A nanobody against a Nitrospinaceae response regulator

The site on this Nitrospinaceae response regulator mixes exposed aromatic and aliphatic side chains with acids and lysines on a largely helical surface. A binder has to cover the nonpolar patches without stripping water from charges it cannot pair. All structures and binding outcomes here are computed, and none is measured.

Target: MTDNRSDGSHKRVLVVDDEDKFRYLAKKNLAMRGFTVDVAEASEEAIAQIYKCNPSVVLLDVMMPGLTGDELVKMITDWRPEIKVIMVTAHLNQEAEEECYRNGAYAYIQKPVDFDKISEMIKEATL

Starting nanobody: EVQLVESGGGLVQAGGSLRLFCAASGFTVSGEFIAWLRQAPGKRREWVALITDDDDTTYADSVKDRFTISRDNAKNTVSLQMNSLKPEDTAIYFCARLGLNTKALWGQGTQVTVSS

Predicted complex (target, then binder):
């Protein structure tokens, strides 16, 4: 007997992105694939949600006003190193990608996202 | 009408101590997530310390064991005790109420300058 929720159906994913349409699409698409999805529109808001919801994975926009995504990666890895952070960006940038990995990111991917591929990535990250 | 006001900043010599206060008006700090962040000239804003709604605390690695965040519900304040200060602690320090599903509320900041 395999519990589909142990494969990711009950995994909590937090999506942090200041773009309303992306948050809506990500929540919808990941929930359809069995994940429990919370959203935050800013890095500061995400900290409270991480504490309350204890997500397994954070999808994190690189470019946000205020605290940038790469600083939030650093805060998360300092605070809750078991959380896997997948960086998401509209524009690939090798220097930014290297810094995100240096700060502890699990993966770095470009928008528009393929939610089948991200779902597999989330499952792999949380094995 | 809802606001946070930081105080206690100033000039201090390296190795010294300073205590910052974050005073709330229009709401109570009890049961809130309150953070201290800082921004040095020419640098990105970085987090410093967090106290959660039920008083768990966590700190950035750079200040761990030197800084202590605490809540005083009677005075409606959150404070940051900063010991063993270093020149790299020089920054504007901000407190913020972090919202669950709401935007953060920021103070205006207080300057801390640590001289060698």
């Amino acid at each position: 007997m395999t519990d589909n929720r142990s494969d990711g159906s009950h995994k909590r994913v937090l999506v942090v992105d200041d773009e309303d349409k992306f948050r809506y699409l990500a929540k919808k698409n990941l929930a359809m694939r069995g994940f429990t999805v919370d959203v935050a529109e800013a890095s500061e808001e995400a900290i409270a949600q991480i504490y309350k919801c204890n997500p397994s994975v954070v999808l994190l926009d690189v470019m946000m006003p205020g605290l940038t995504g790469d600083e939030l990666v650093k805060m998360i890895t300092d605070w809750r190193p078991e959380i896997k952070v997948i960086m998401v960006t509209a524009h690939l940038n090798q220097e930014a990608e290297e810094e995100c990995y240096r700060n502890g990111a699990y993966a770095y991917i470009q928008k528009p996202v393929d939610f089948d591929k991200i779902s597999e990535m989330i499952k792999e990250a949380t094995l | 009408e809802v606001q946070l006001v930081e105080s206690g900043g100033g000039l201090v010599q390296a190795g010294g101590s300073l205590r910052l206060f974050c005073a709330a008006s229009g709401f109570t700090v009890s049961g809130e997530f309150i953070a201290w962040l800082r921004q040095a000239p020419g640098k990105r804003r970085e987090w410093v310390a967090l106290i959660t709604d039920d008083d768990d605390t966590t700190y950035a690695d750079s200040v761990k064991d030197r800084f202590t965040i605490s809540r005083d519900n009677a005075k409606n304040t959150v404070s940051l005790q900063m010991n063993s200060l270093k020149p790299e602690d020089t920054a504007i320090y901000f407190c913020a109420r972090l919202g669950l599903n709401t935007k953060a509320l920021w103070g205006q900041g207080t300057q801390v300058t640590v001289s060698s």

Numbering is sequential along each chain, not by an antibody scheme. All changes are on the binder, and each trial starts from the working design, the best so far.

1. Asp54→Asn/Asn101→Ile/Thr102→Asp. Asp54 and Asn101 hydrogen-bond to target Tyr51 and Gln49 respectively, and Thr102 grazes target Glu45. The model expects binding to hold. Asn54 keeps its bond, which apparently needs no charge, while Ile101 only brushes target Glu45 and Asp102 has no stable partner. New contacts from binder Phe33 and Arg45 may offset the losses. The working design stays.

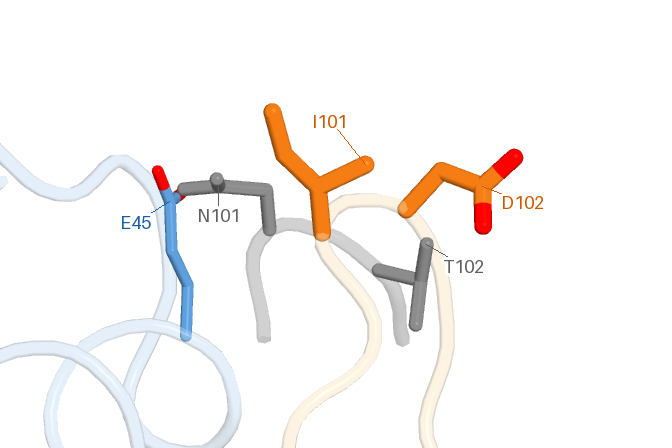
Asn101→Ile/Thr102→Asp near target Glu45, with the old binder laid onto the new pose, old side chains gray, new ones orange and target residues blue. Throughout, dashed lines are the polar contacts of just the one model drawn; some don't hold up in repeat predictions, and the text doesn't count them.

2. Leu50→Tyr/Asn101→Tyr/Ala104→Lys. Leu50 in CDR2 rests against target Trp79; in CDR3, Asn101 bonds to target Gln49 and Ala104 grazes target Glu44. Predicted affinity decreases sharply, and the variant is dropped. No reliable pose emerges. Crowding of target Trp79 by the larger Tyr50 is one possible cause.

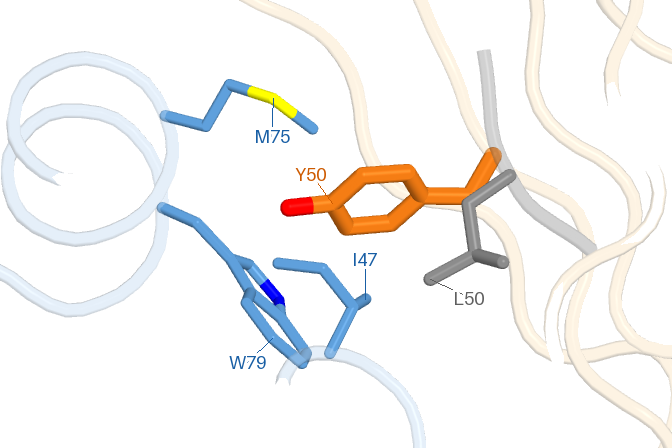
Leu50→Tyr beside target Ile47, Met75 and Trp79.

3. Phe33→Gln/Leu100→Phe. Phe33 in CDR1 covers target Ala48, Tyr51 and Lys52, and Leu100 in CDR3 meets target Ala48, Gln49 and Lys52. Modelled binding is worse than the working design's. The binder cannot be placed with confidence. A polar amide may be a poor substitute for the ring, though either change could be responsible.

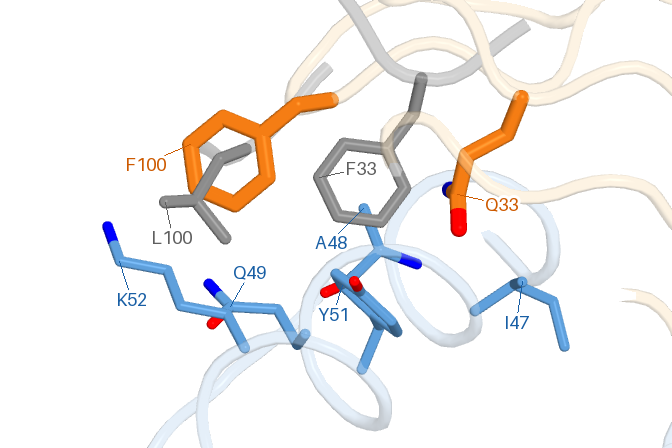
Phe33→Gln/Leu100→Phe with target Ile47, Ala48, Gln49, Tyr51 and Lys52.

4. Phe33→Tyr/Leu50→Glu/Thr58→Ser. Phe33 lies on the target helix bearing Tyr51, while Leu50 and Thr58 both touch target Trp79. The computed effect is strongly unfavorable. The pose is uncertain, but burying a carboxylate or an extra hydroxyl in nonpolar packing would plausibly carry a desolvation cost.

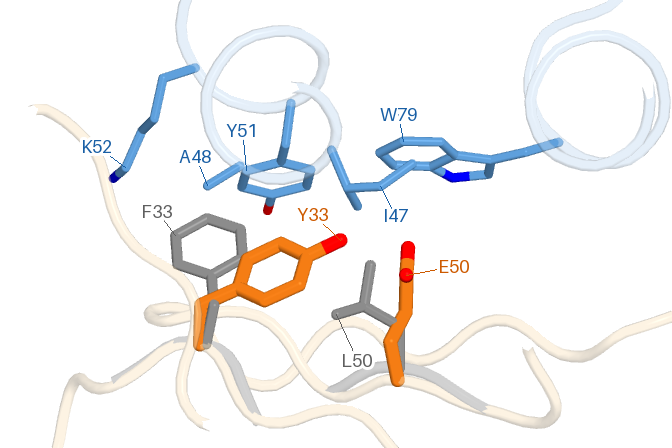
Phe33→Tyr/Leu50→Glu laid onto the earlier pose, near target Ala48, Tyr51 and Trp79.

5. Asn101→Tyr. This replaces the CDR3 amide that bonds to target Gln49. It yields a binder predicted to be tighter, which becomes the working design. Tyr101 merely brushes target Glu45, but framework Arg45 gains a hydrogen bond to the target Gly66 backbone and a salt bridge to target Glu71, and binder Trp47 bonds to target Asp78. The benefit may therefore come from a shift in seating. The loss in trial 2 probably involves its other changes.

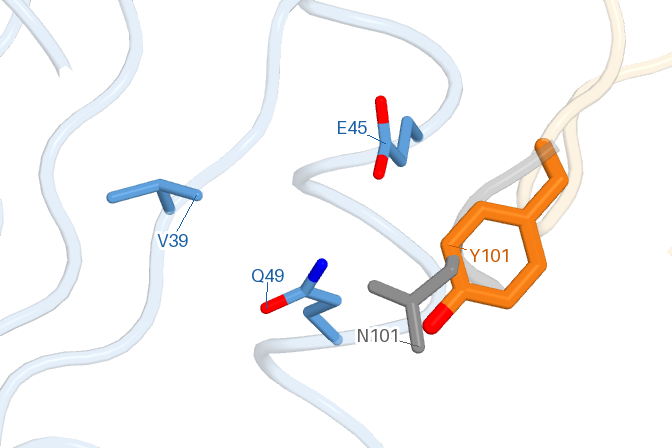
Asn101→Tyr with target Val39, Glu45 and Gln49.

6. Ala35→Val/Ala104→Ile. Ala35 in CDR1 has no lasting contact, and Ala104 now sits against target Glu44. The model expects binding to rise, and both changes are carried forward. Val35 just reaches target Met75. Ile104 contacts target Glu44 and Leu67 and makes a backbone hydrogen bond with that glutamate. The larger branched side chains probably fill spare room, though their shares are not separated.

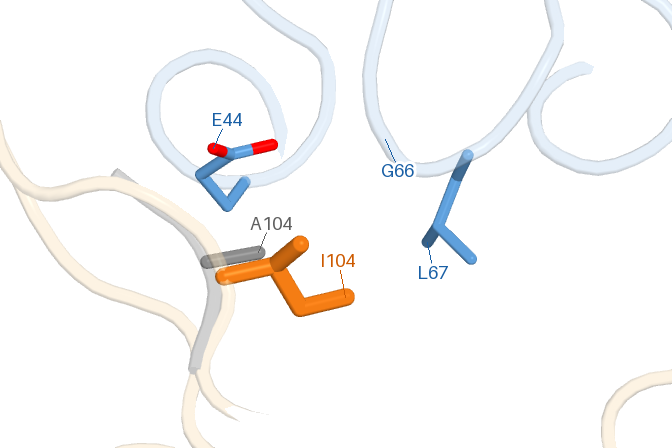
Ala104→Ile with target Glu44, Gly66 and Leu67.

7. Phe33→Val/Asp56→Glu/Lys103→Arg. Phe33 spans target Ile47, Ala48 and Tyr51, Asp56 leans on the same tyrosine, and Lys103 skims target Glu44. Computed affinity falls far below the working design's. There is no dependable pose to inspect. Valine may be too small to replace the ring, but the two changes that preserve charge could also matter.

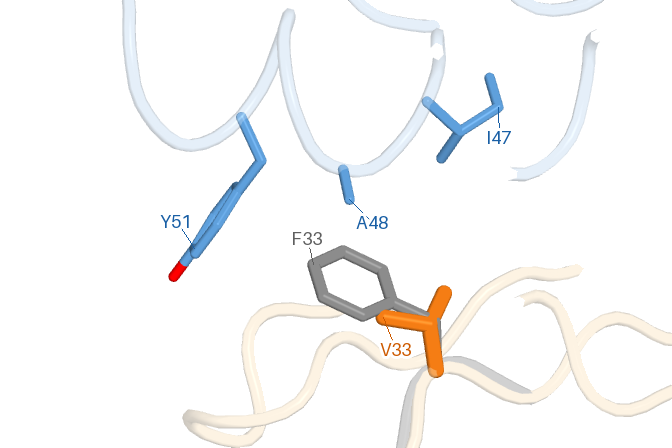
Phe33→Val laid onto the earlier pose, beside target Ile47, Ala48 and Tyr51.

8. Asp56→Leu/Leu98→Phe/Thr102→Val. Asp56 touches target Tyr51, Leu98 in CDR3 contacts target Glu44 and Ile47, and Thr102 grazes target Glu44. Predicted binding is worse than the working design's. Phe98 adds target Leu67, but binder Ile104 loses it, suggesting competition for one surface. Leu56 and Val102 make only glancing contacts, so the added hydrophobicity seems to cover little new target.

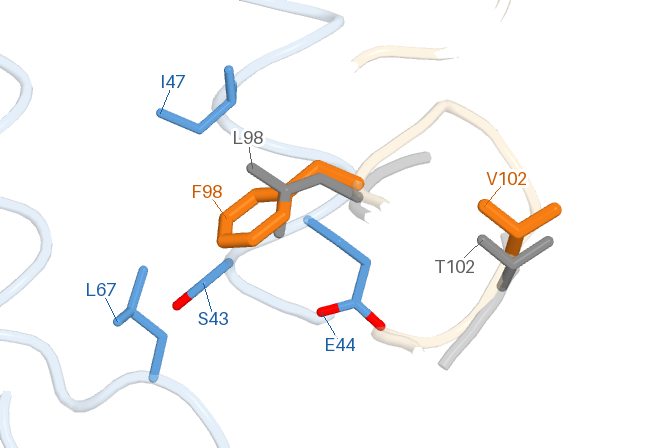
Leu98→Phe/Thr102→Val with target Ser43, Glu44, Ile47 and Leu67.

9. Thr58→Asn/Thr102→Ser/Ile104→Ala. Thr58 meets target Trp79, Thr102 skims target Glu44, and Ile104 engages target Glu44 and Leu67. The modelled effect is unfavorable. Asn58 keeps its contact, Ser102 has none, and Ala104 gives up target Leu67 and the backbone bond. CDR2 also loses its salt bridge to target Lys52 and some packing against target Tyr51. New framework contacts apparently do not compensate.

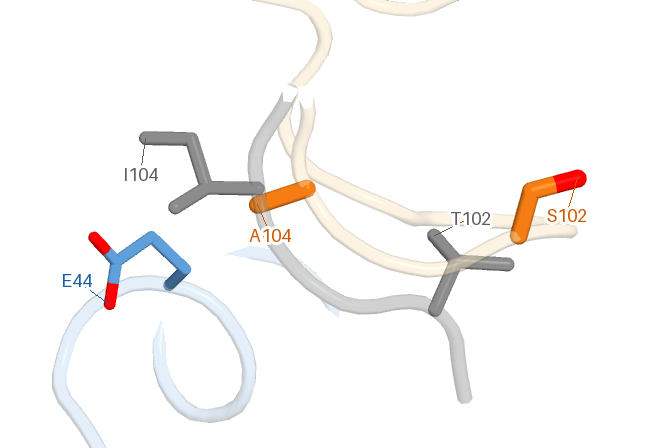
Thr102→Ser/Ile104→Ala near target Glu44, with the old binder laid onto the new pose.

10. Leu50→Thr/Gly99→Asp. Leu50 lies against target Trp79, and Gly99 in CDR3 passes close to target Glu44 and Glu45. The pair yields a much looser binder in the prediction. With no trustworthy pose, the reasons are tentative: threonine offers less nonpolar surface, and aspartate brings negative charge toward two acids.

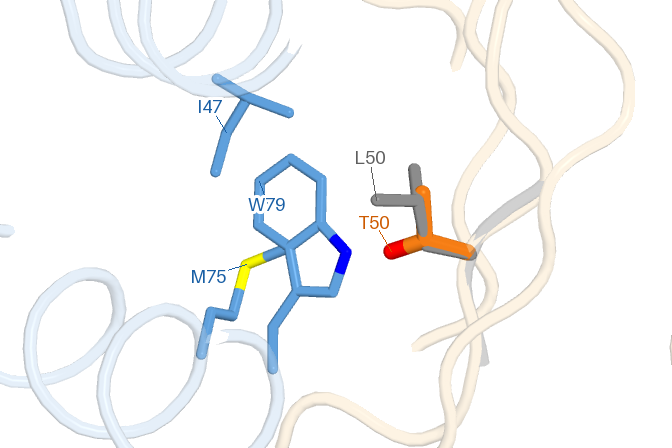
Leu50→Thr laid onto the earlier pose, near target Ile47, Met75 and Trp79.

11. Phe33→Trp/Leu50→Tyr. Phe33 covers target Ile47, Ala48 and Tyr51, and Leu50 covers target Trp79. The model expects binding to fall steeply. It settles on no clear pose. Both replacements are bulkier, which suggests that this patch needs a matching shape more than extra aromatic surface.

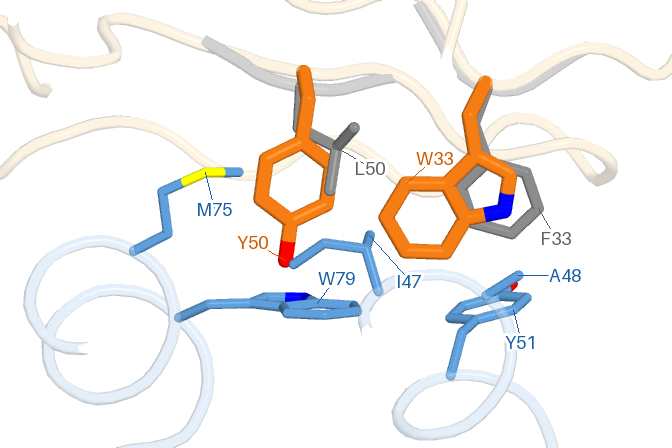
Phe33→Trp/Leu50→Tyr laid onto the earlier pose, with target Ile47, Tyr51, Met75 and Trp79.

12. Asp54→Glu/Thr58→Gly/Tyr101→Asn. Asp54 bonds to and rests against target Tyr51, Thr58 contacts target Trp79, and Tyr101 brushes target Glu45. Predicted affinity increases, and this becomes the working design. Glu54 keeps both interactions, Gly58 hardly reaches target Trp79, and Asn101 has no stable partner. Binder Thr52 now meets target Trp79, and binder Asp61 gains packing and a backbone hydrogen bond with target Asp78, although Ile104 loses its backbone bond. Removing the side chain at 58 may let this region settle closer, but no change is isolated.

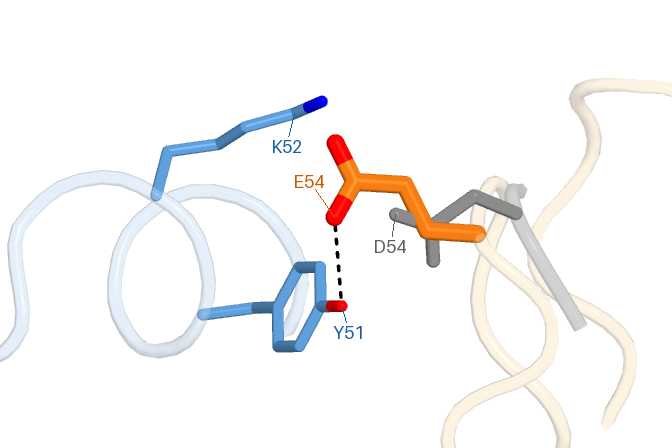
Asp54→Glu with target Tyr51 and Lys52.

13. Thr52→Phe/Leu100→Tyr/Thr102→Asn. Thr52 bonds to target Tyr51 and touches both it and target Trp79, Leu100 lies on target Glu45 and Ala48, and Thr102 grazes target Glu44. Computed binding is worse than the working design's. Phe52 keeps only the tyrosine packing, binder Glu54 loses its hold on that ring, and Tyr100 disengages, while Asn102 reaches target Ala42. A bulky ring lacking threonine's hydroxyl probably disrupts the hydrogen bonds around target Tyr51.

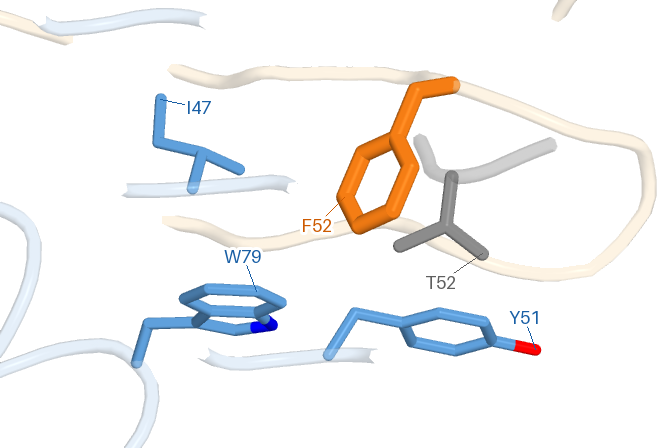
Thr52→Phe with target Ile47, Tyr51 and Trp79.

14. Asp53→Glu/Tyr59→His/Leu100→Phe. In CDR2, Asp53 forms a salt bridge with target Lys52 and Tyr59 skims target Asp78; Leu100 contacts target Glu45 and Ala48. The predicted effect is strongly unfavorable. Glu53 loses the bridge, His59 stays marginal, and Phe100 trades target Ala48 for Gln49. The broken ion pair and shifted packing may both contribute.

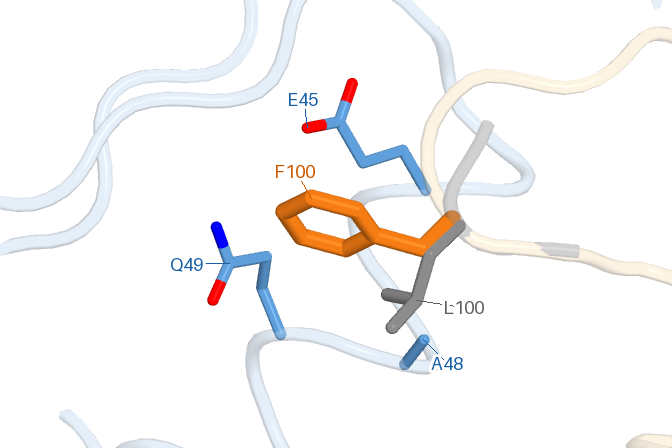
Leu100→Phe with target Glu45, Ala48 and Gln49.

15. Asp53→Glu. The acid paired with target Lys52 grows by one methylene. This yields a binder modelled as looser. Glu53 makes no lasting contact despite its identical charge, so the bridge appears to depend on side-chain length. The loss is smaller than in trial 14, implying a further cost there from one or both of the other changes.

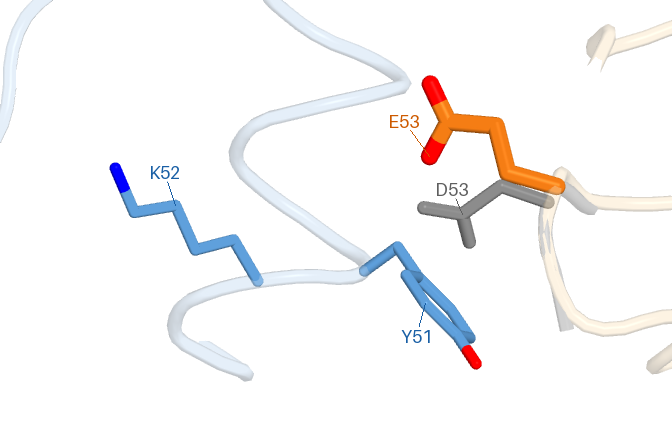
Asp53→Glu with target Tyr51 and Lys52.

16. Asp56→Glu/Ile104→Val. Asp56 leans on target Tyr51, and Ile104 contacts target Glu44, Gly66 and Leu67. The model expects binding to fall sharply. Glu56 instead forms a salt bridge with target Arg80, and Val104 retains only target Glu44. Binder Arg45 loses its bond to target Gly66, and binder Leu100 leaves target Ala48. The new ion pair apparently cannot repay these losses.

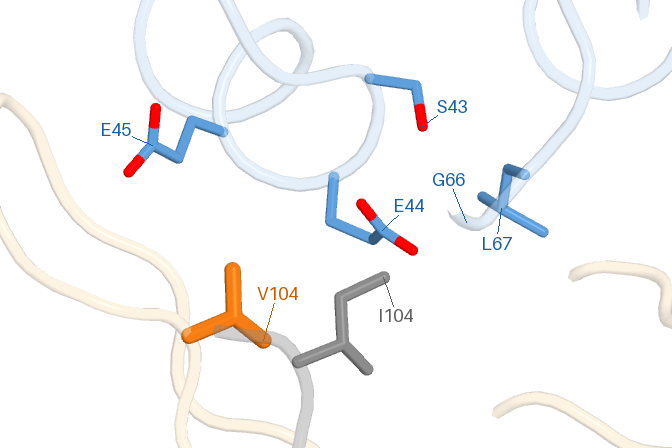
Ile104→Val with target Glu44, Gly66 and Leu67.

The best design overall comes from trial 12 and is predicted to bind far better than the start. It carries Ala35→Val/Asp54→Glu/Thr58→Gly/Ala104→Ile, with position 101 back to asparagine.

Final nanobody: EVQLVESGGGLVQAGGSLRLFCAASGFTVSGEFIVWLRQAPGKRREWVALITDEDDTGYADSVKDRFTISRDNAKNTVSLQMNSLKPEDTAIYFCARLGLNTKILWGQGTQVTVSS

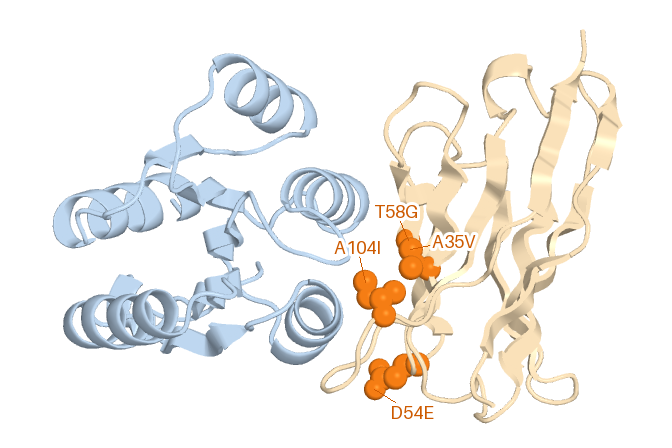
The final complex, with the target pale blue, the binder pale orange and side chains that differ from the start as orange spheres.

The predictions favor closely fitted nonpolar side chains: binder Phe33 on target Ile47, Ala48 and Tyr51, binder Leu50 on target Trp79, leucines at 98 and 100, and an isoleucine at 104 that reaches the target loop at Gly66 and Leu67. In CDR2 they favor a small hydroxyl residue at 52 and a hydrogen-bonding one at 54 for target Tyr51, with aspartate at 56 alongside, and the short acid Asp53 for target Lys52. The framework also carries the interface, with binder Arg44 and Arg45 pairing with target Asp70 and Glu71, and binder Trp47 lying across target Lys74, Met75, Asp78 and Trp79. Binder position 58 accepts glycine, and 101 needs no firm contact.

The predictions argue against lengthening binder Asp53. They also discourage resizing or adding polarity at 33 and 50, placing aromatic rings at 52, 98 or 100, shortening 104, and putting an acid at 99 beside the target's glutamates, although each of these cautions rests on changes made in combination.